The starting design is a 67-residue minibinder that lays two helices across a largely hydrophobic face of its target, the RNase III domain of ribonuclease 3 from Xylella fastidiosa. All structures and outcomes described here are computed predictions, not experimental measurements.

Target sequence: ASDYQQRIGYVFTDPSLLLQALRHRSAGTPHNERLEFLGDSVVNLLIAEALFQRWPRADEGALTRARSELVRETSLASIARTMQLGEQLILGPGELKSGGHRRDSILADAVEAVIAAIYLDAD

Starting design: KSAASLRFLAHLIAILFYRAQYIVIMKDKRLLKSGKAKGKKRKETEKELAAAQTFHAFAAELVEFAQ

Backbone model:
């Protein structure tokens, strides 16, 4: 866990937030679904702000399309793979056996959950 | 949340997008160069590559801006 924090570049004050972010529902509680819910909003807010500032002449439709591409499931899953997040996930045995650690939906949700965990842990 | 914490999180997200798009770019360039993608799959790969290059450049600007 501590070496993984170094890989993402953030050291948690409360490491239980990171552990929760990494736990899929199949592995029991506390699982990451509430963190994923919050993280979806955090990611969208930060990306929307960046787009708004970078492209001040773009209309709302263009901003919405760009944000959607950046935050879509396949994009977040690709981020998860560069973070080697699949290796860190806490999955129930059935989910692991079926390849859950490589599944785009699980990976994307975990990225959002980790971002939410950082958001809650940072001042 | 403090402004510094939000800037750190924006910076982290930008770095992660930058790295992810770079990997997509390298994979798609290799696939197109090898000739293994053909027909409809080739067009999909070319579209994916173009989008990845755009978002990679955007992410690079975000990394610089967030500092």
């Amino acid at each position: 866990a501590s070496d993984y924090q170094q890989r993402i570049g953030y050291v948690f004050t409360d490491p239980s937030l990171l552990l929760q972010a990494l736990r899929h529902r199949s592995a029991g509680t506390p699982h990451n679904e509430r963190l994923e819910f919050l993280g979806d909003s955090v990611v969208n807010l930060l990306i929307a702000e960046a787009l708004f500032q970078r492209w001040p002449r773009a209309d709302e439709g263009a901003l919405t399309r760009a944000r959607s591409e950046l935050v879509r499931e396949t994009s977040l899953a690709s981020i998860a793979r560069t973070m080697q997040l699949g290796e860190q996930l806490i999955l129930g045995p059935g989910e692991l056996k079926s390849g859950g650690h490589r599944r785009d939906s699980i990976l994307a949700d975990a990225v959002e959950a980790v971002i939410a965990a950082i958001y809650l842990d940072a001042d | 949340k403090s402004a510094a914490s939000l800037r750190f999180l924006a910076h982290l997200i930008a770095i992660l997008f930058y790295r992810a798009q770079y990997i997509v770019i390298m994979k798609d360039k290799r696939l197109l160069k090898s000739g293994k993608a053909k027909g409809k799959k080739r067009k999909e790969t070319e579209k994916e590559l173009a989008a990845a290059q755009t978002f990679h450049a955007f992410a690079a600007e975000l990394v610089e801006f967030a500092q």

Binder residues are identified by position, while names such as Y119 always belong to the target. The binder's N-terminal loop meets the backbone around Y119, and its first helix covers L46, I47, I79, M83, I115 and I118. The second helix lies against A50, L51, R54, W55 and L70.

Trial 1 changes K to M at position 1, where lysine rests against Y119 and hydrogen-bonds to the backbone of Y119, L120 and A122. Predicted binding is reduced. The variant has no reliable pose, but methionine lacks the charged amino group that probably secures this end of the binder.

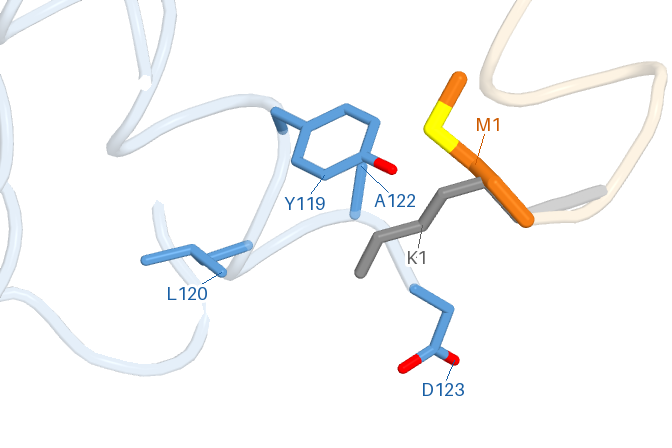
K to M at position 1 near Y119, L120, A122 and D123, with the old side chain gray, the new one orange and target residues blue. Throughout, dashed lines are the polar contacts of just the one model drawn; the text counts only contacts that most of the models share.

Trial 2 combines I to P at position 13 with F to I at position 58. The original isoleucine touches L46, I47 and I115, and the phenylalanine A50, L51, R54, W55 and L70. The pair ranks lower and cannot be placed with confidence. Proline may disrupt the first helix, although neither mutation is tested alone.

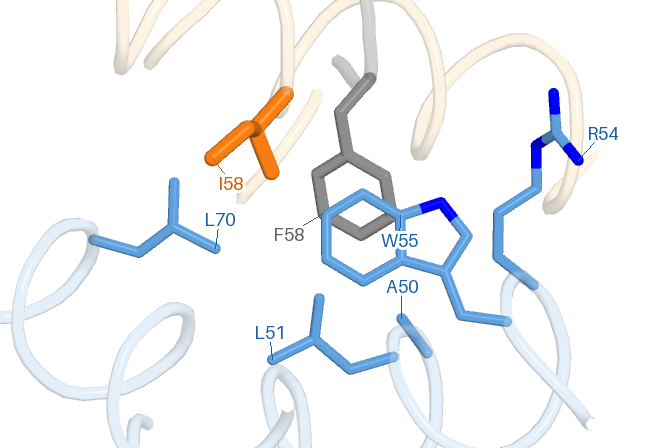
F to I at position 58, beside A50, L51, R54, W55 and L70.

Trial 3 makes three mutations: S to D at position 2, which grazes D123; L to Y at position 9, set among L46, I115, I118 and Y119; and F to Y at position 17, against I47, L70 and I79. The calculation disfavors the set and leaves its pose uncertain. The tyrosine hydroxyls may suit these nonpolar surroundings poorly, but the individual effects cannot be separated.

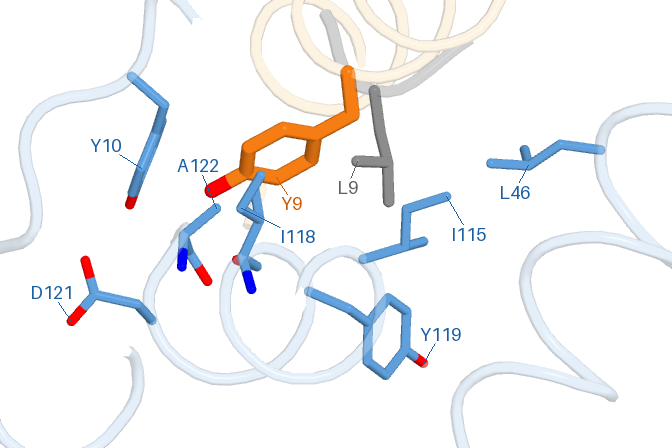
L to Y at position 9, overlaid on the earlier design's pose, near L46, I115, I118 and Y119.

Trial 4 changes L to M at position 16, which contacts I79 and M83. This is predicted to boost binding, and the variant becomes the best design so far. Methionine keeps both partners, while the leucine at position 12 gains contact with G9. The longer, flexible chain may settle more comfortably into the same patch.

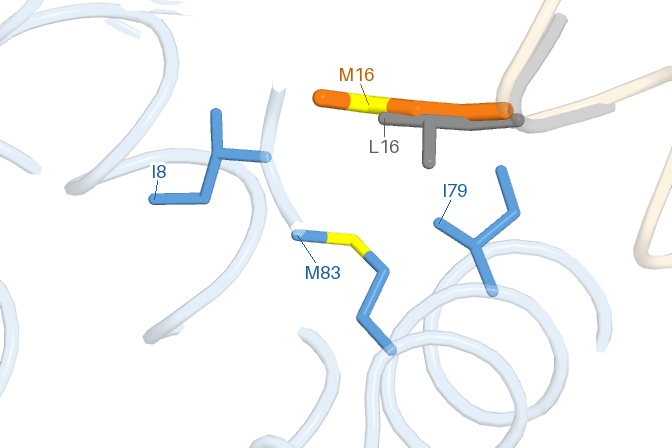
L to M at position 16, with I8, I79 and M83.

Trial 5 changes F to R at position 8, where the ring leans on Y10. Computed binding goes up, and the mutation is carried forward. Arginine hydrogen-bonds to the backbone of G9, and position 12 now touches Y10. This target loop seems better served by a hydrogen-bond donor than by a ring at position 8.

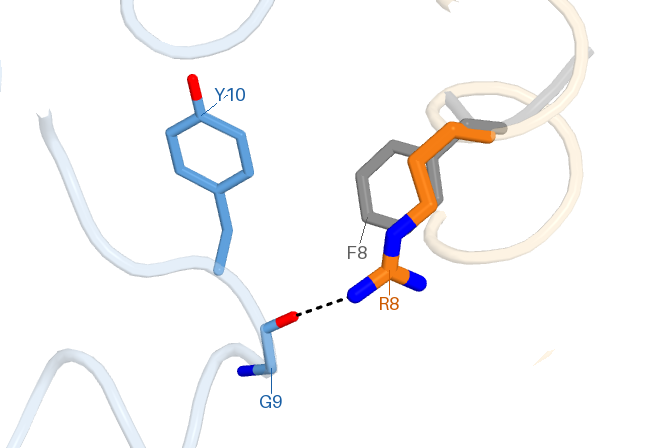
F to R at position 8, next to G9 and Y10.

Trial 6 changes L to W at position 12, in contact with G9, Y10 and I118. Predicted binding is essentially unchanged, so leucine stays. Tryptophan hydrogen-bonds to the backbone of I8 and touches M83 and I118, apparently trading the G9 and Y10 contacts for others of similar value.

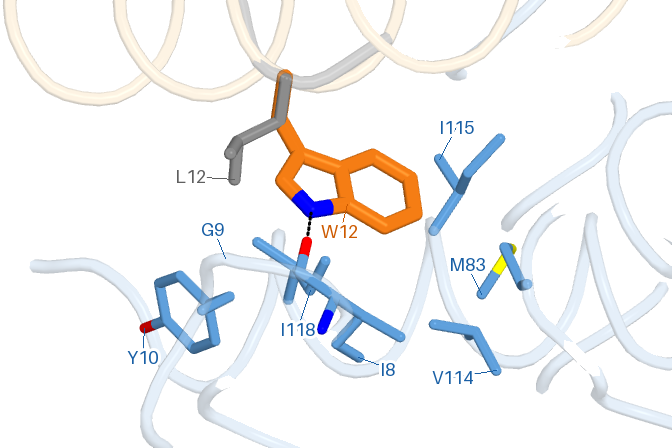
L to W at position 12, among I8, G9, Y10, M83 and I118.

Trial 7 changes F to D at position 58, whose ring spans A50, L51, R54, W55 and L70. The variant ranks far lower. Of those partners aspartate retains only W55, and position 12 also loses Y10. The likely cost is that of placing a charge, which prefers water, against a mostly nonpolar surface.

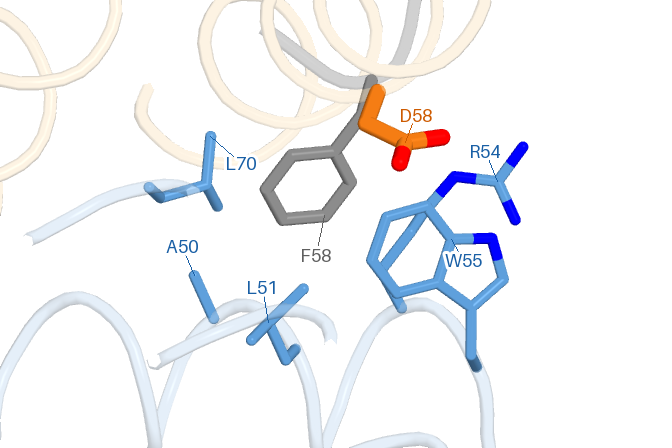
F to D at position 58, with A50, L51, R54, W55 and L70.

Trial 8 joins L to F at position 9, F to Y at position 58 and E to V at position 61. The leucine sits among L46, I115, I118 and Y119, the phenylalanine covers the patch around W55, and the glutamate forms a salt bridge with R54. Computed binding goes down sharply, and no dependable pose emerges. Crowding by larger side chains and loss of the charge pair could each contribute.

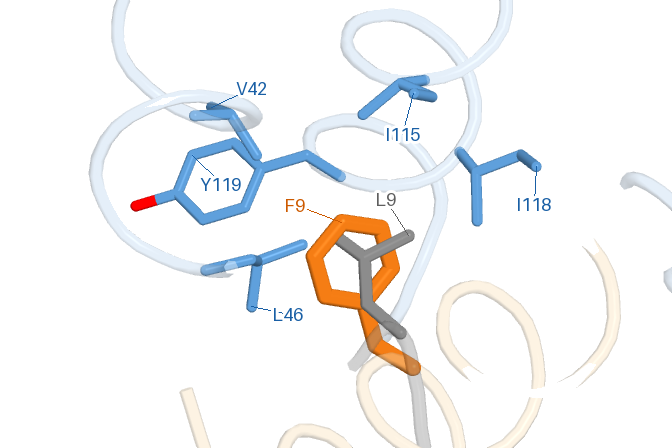
L to F at position 9, among V42, L46, I115, I118 and Y119.

Trial 9 pairs K to Y at position 1, which bonds to the backbone around Y119, with F to L at position 55, which touches A66, E69 and L70. The calculation strongly disfavors the pair and cannot dock it convincingly. Losing the lysine is a plausible cause, given trial 1, but position 55 may share responsibility.

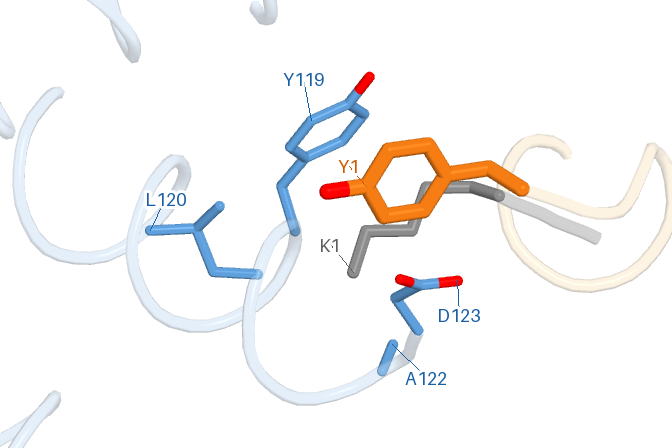
K to Y at position 1, near Y119, L120, A122 and D123.

Trial 10 changes K to D at position 1 and F to V at position 58, replacing the same backbone-bonding lysine and the ring beside W55. Predicted binding is greatly reduced, with no trustworthy pose to inspect. Aspartate cannot donate lysine's hydrogen bonds and may repel D123, while valine offers less surface for packing.

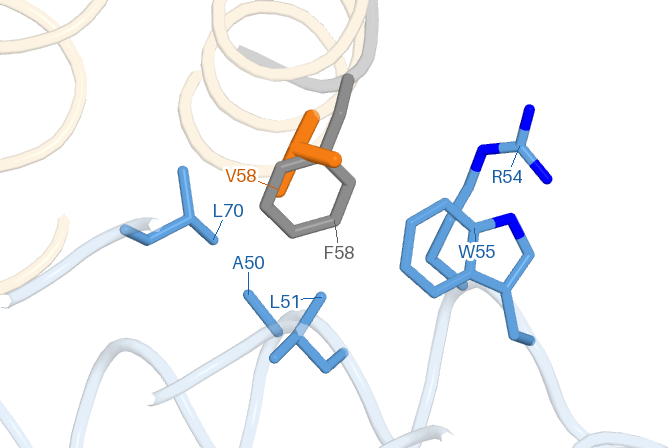
F to V at position 58, beside A50, L51, R54, W55 and L70.

Trial 11 combines I to V at position 13, currently touching L46 and I115, with I to N at position 23, which rests on T82. The variant ranks higher, and both mutations are kept. Valine retains only I115, asparagine hydrogen-bonds to T82, and position 16 reaches I115, although position 2 loses a hydrogen bond to D123. A polar partner for the threonine hydroxyl may help, but neither mutation can be credited separately.

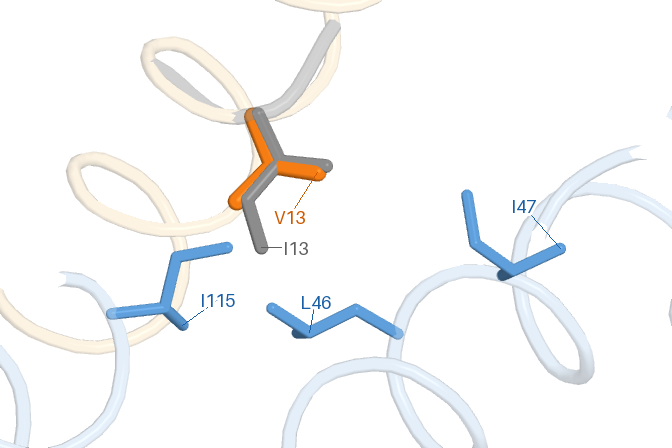
I to V at position 13, with L46, I47 and I115.

Trial 12 replaces three rings: F to M at position 17, against I47, L70 and I79; F to N at position 55, against E69 and L70; and F to I at position 58, on the patch around W55. Predicted binding is improved, making this the best design so far. Methionine keeps I47 and L70, asparagine keeps both partners, and isoleucine touches only W55. Meanwhile, position 10 gains L46, position 61 gains W55 and position 62 gains L51, as position 12 loses Y10 and position 16 loses I115. Together, the smaller side chains may let the helices seat differently.

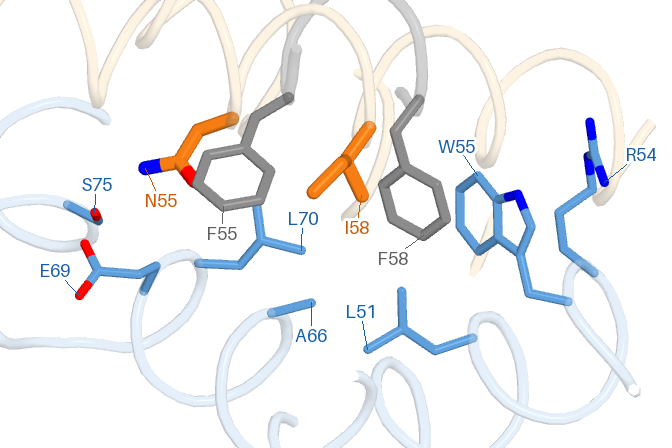
F to I at position 58 and F to N at position 55, near L51, R54, W55, E69 and L70.

Trial 13 changes A to G at position 20, which lies against S78 and I79. The ranking hardly moves, and alanine is retained. Glycine only brushes S78, I79 and T82, but position 13 gains I47 and the glutamine at position 21 hydrogen-bonds to S75, perhaps offsetting the missing methyl group.

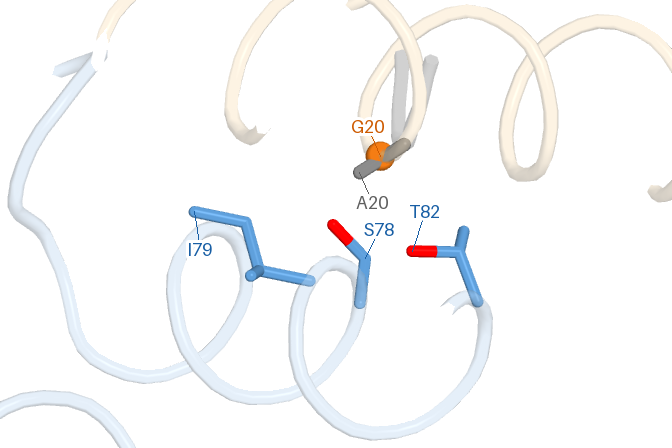
A to G at position 20, with S78, I79 and T82.

Trial 14 changes L to R at position 9, within the cluster of L46, I115, I118 and Y119. This is predicted to diminish binding greatly. Arginine keeps only L46; despite some gains elsewhere, position 1 loses its bond to L120 and position 6 loses Y119. A long, charged chain probably fits this hydrophobic site badly and unsettles the nearby N-terminus.

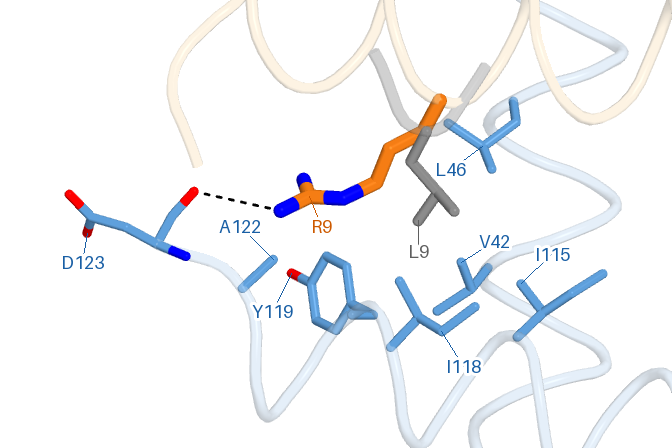
L to R at position 9, near L46, I115, I118 and Y119.

Trial 15 changes E to F at position 61, where glutamate pairs with R54 and touches W55. Computed binding goes down. Phenylalanine lies against R54, and position 62 loses contact with W55. The ring's packing seems a poor substitute for the salt bridge.

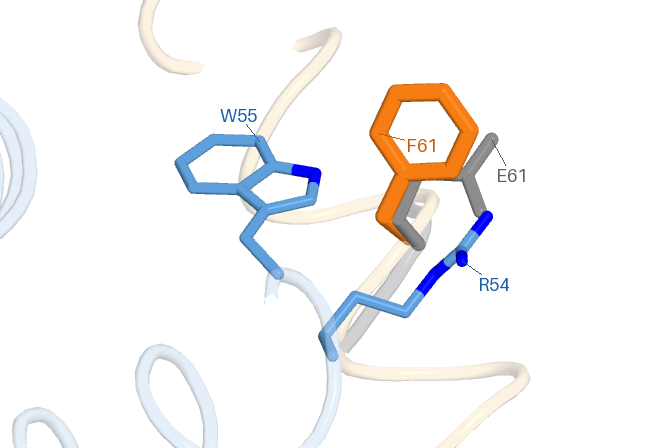
E to F at position 61, beside R54 and W55.

Trial 16 changes M to V at position 16, against I79 and M83. The mutation is strongly disfavored by the calculation. Valine touches the same residues and other contacts appear elsewhere, so the contacts do not explain the result. Its short, beta-branched chain may fill the site or support the helix less well than either leucine or methionine.

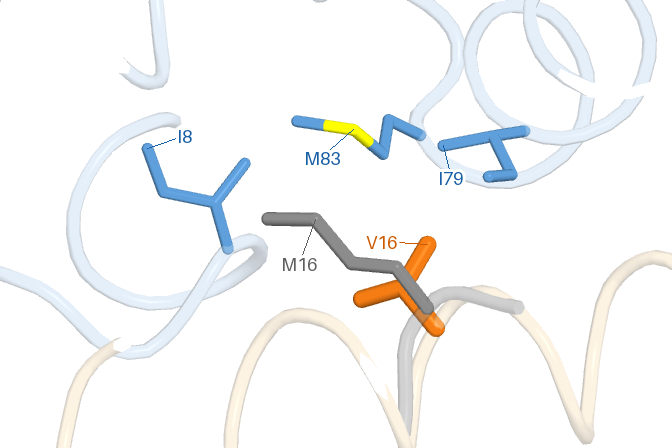
M to V at position 16, with I8, I79 and M83.

The best design overall is that of trial 12, which also carries the mutations of trials 4, 5 and 11. It ranks far higher than the start, and its interface is predicted with confidence.

Final design: KSAASLRRLAHLVAIMMYRAQYNVIMKDKRLLKSGKAKGKKRKETEKELAAAQTNHAIAAELVEFAQ

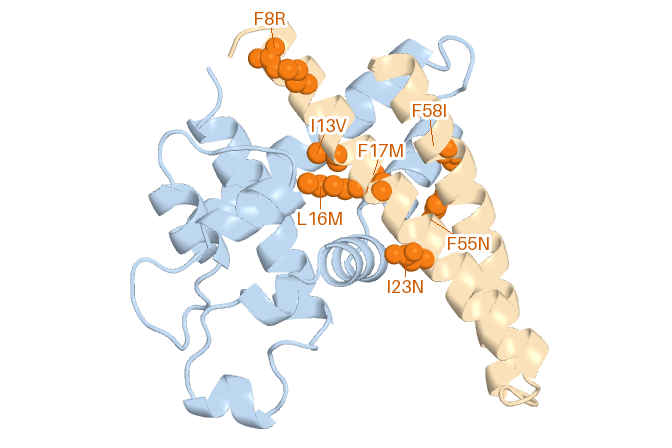
The final complex, with the target pale blue, the binder pale orange and side chains that differ from the start as orange spheres.

Against this target, the predictions favor a hydrophobic center bordered by polar contacts. The center is carried by leucine at position 9, among L46, I115, I118 and Y119, and methionine at position 16, against I79 and M83. Moderately sized nonpolar residues at positions 13, 17 and 58 and asparagines at positions 23 and 55 are also favored, though only as parts of combinations. At the border, the calculation prefers lysine at position 1 and arginine at position 8 for bonding to the target's backbone, and glutamate at position 61 opposite R54. Positions 12 and 20 each tolerate the one substitution tried. The predictions argue against arginine at position 9, aspartate at position 58, valine at position 16, and giving up the N-terminal lysine or the salt bridge.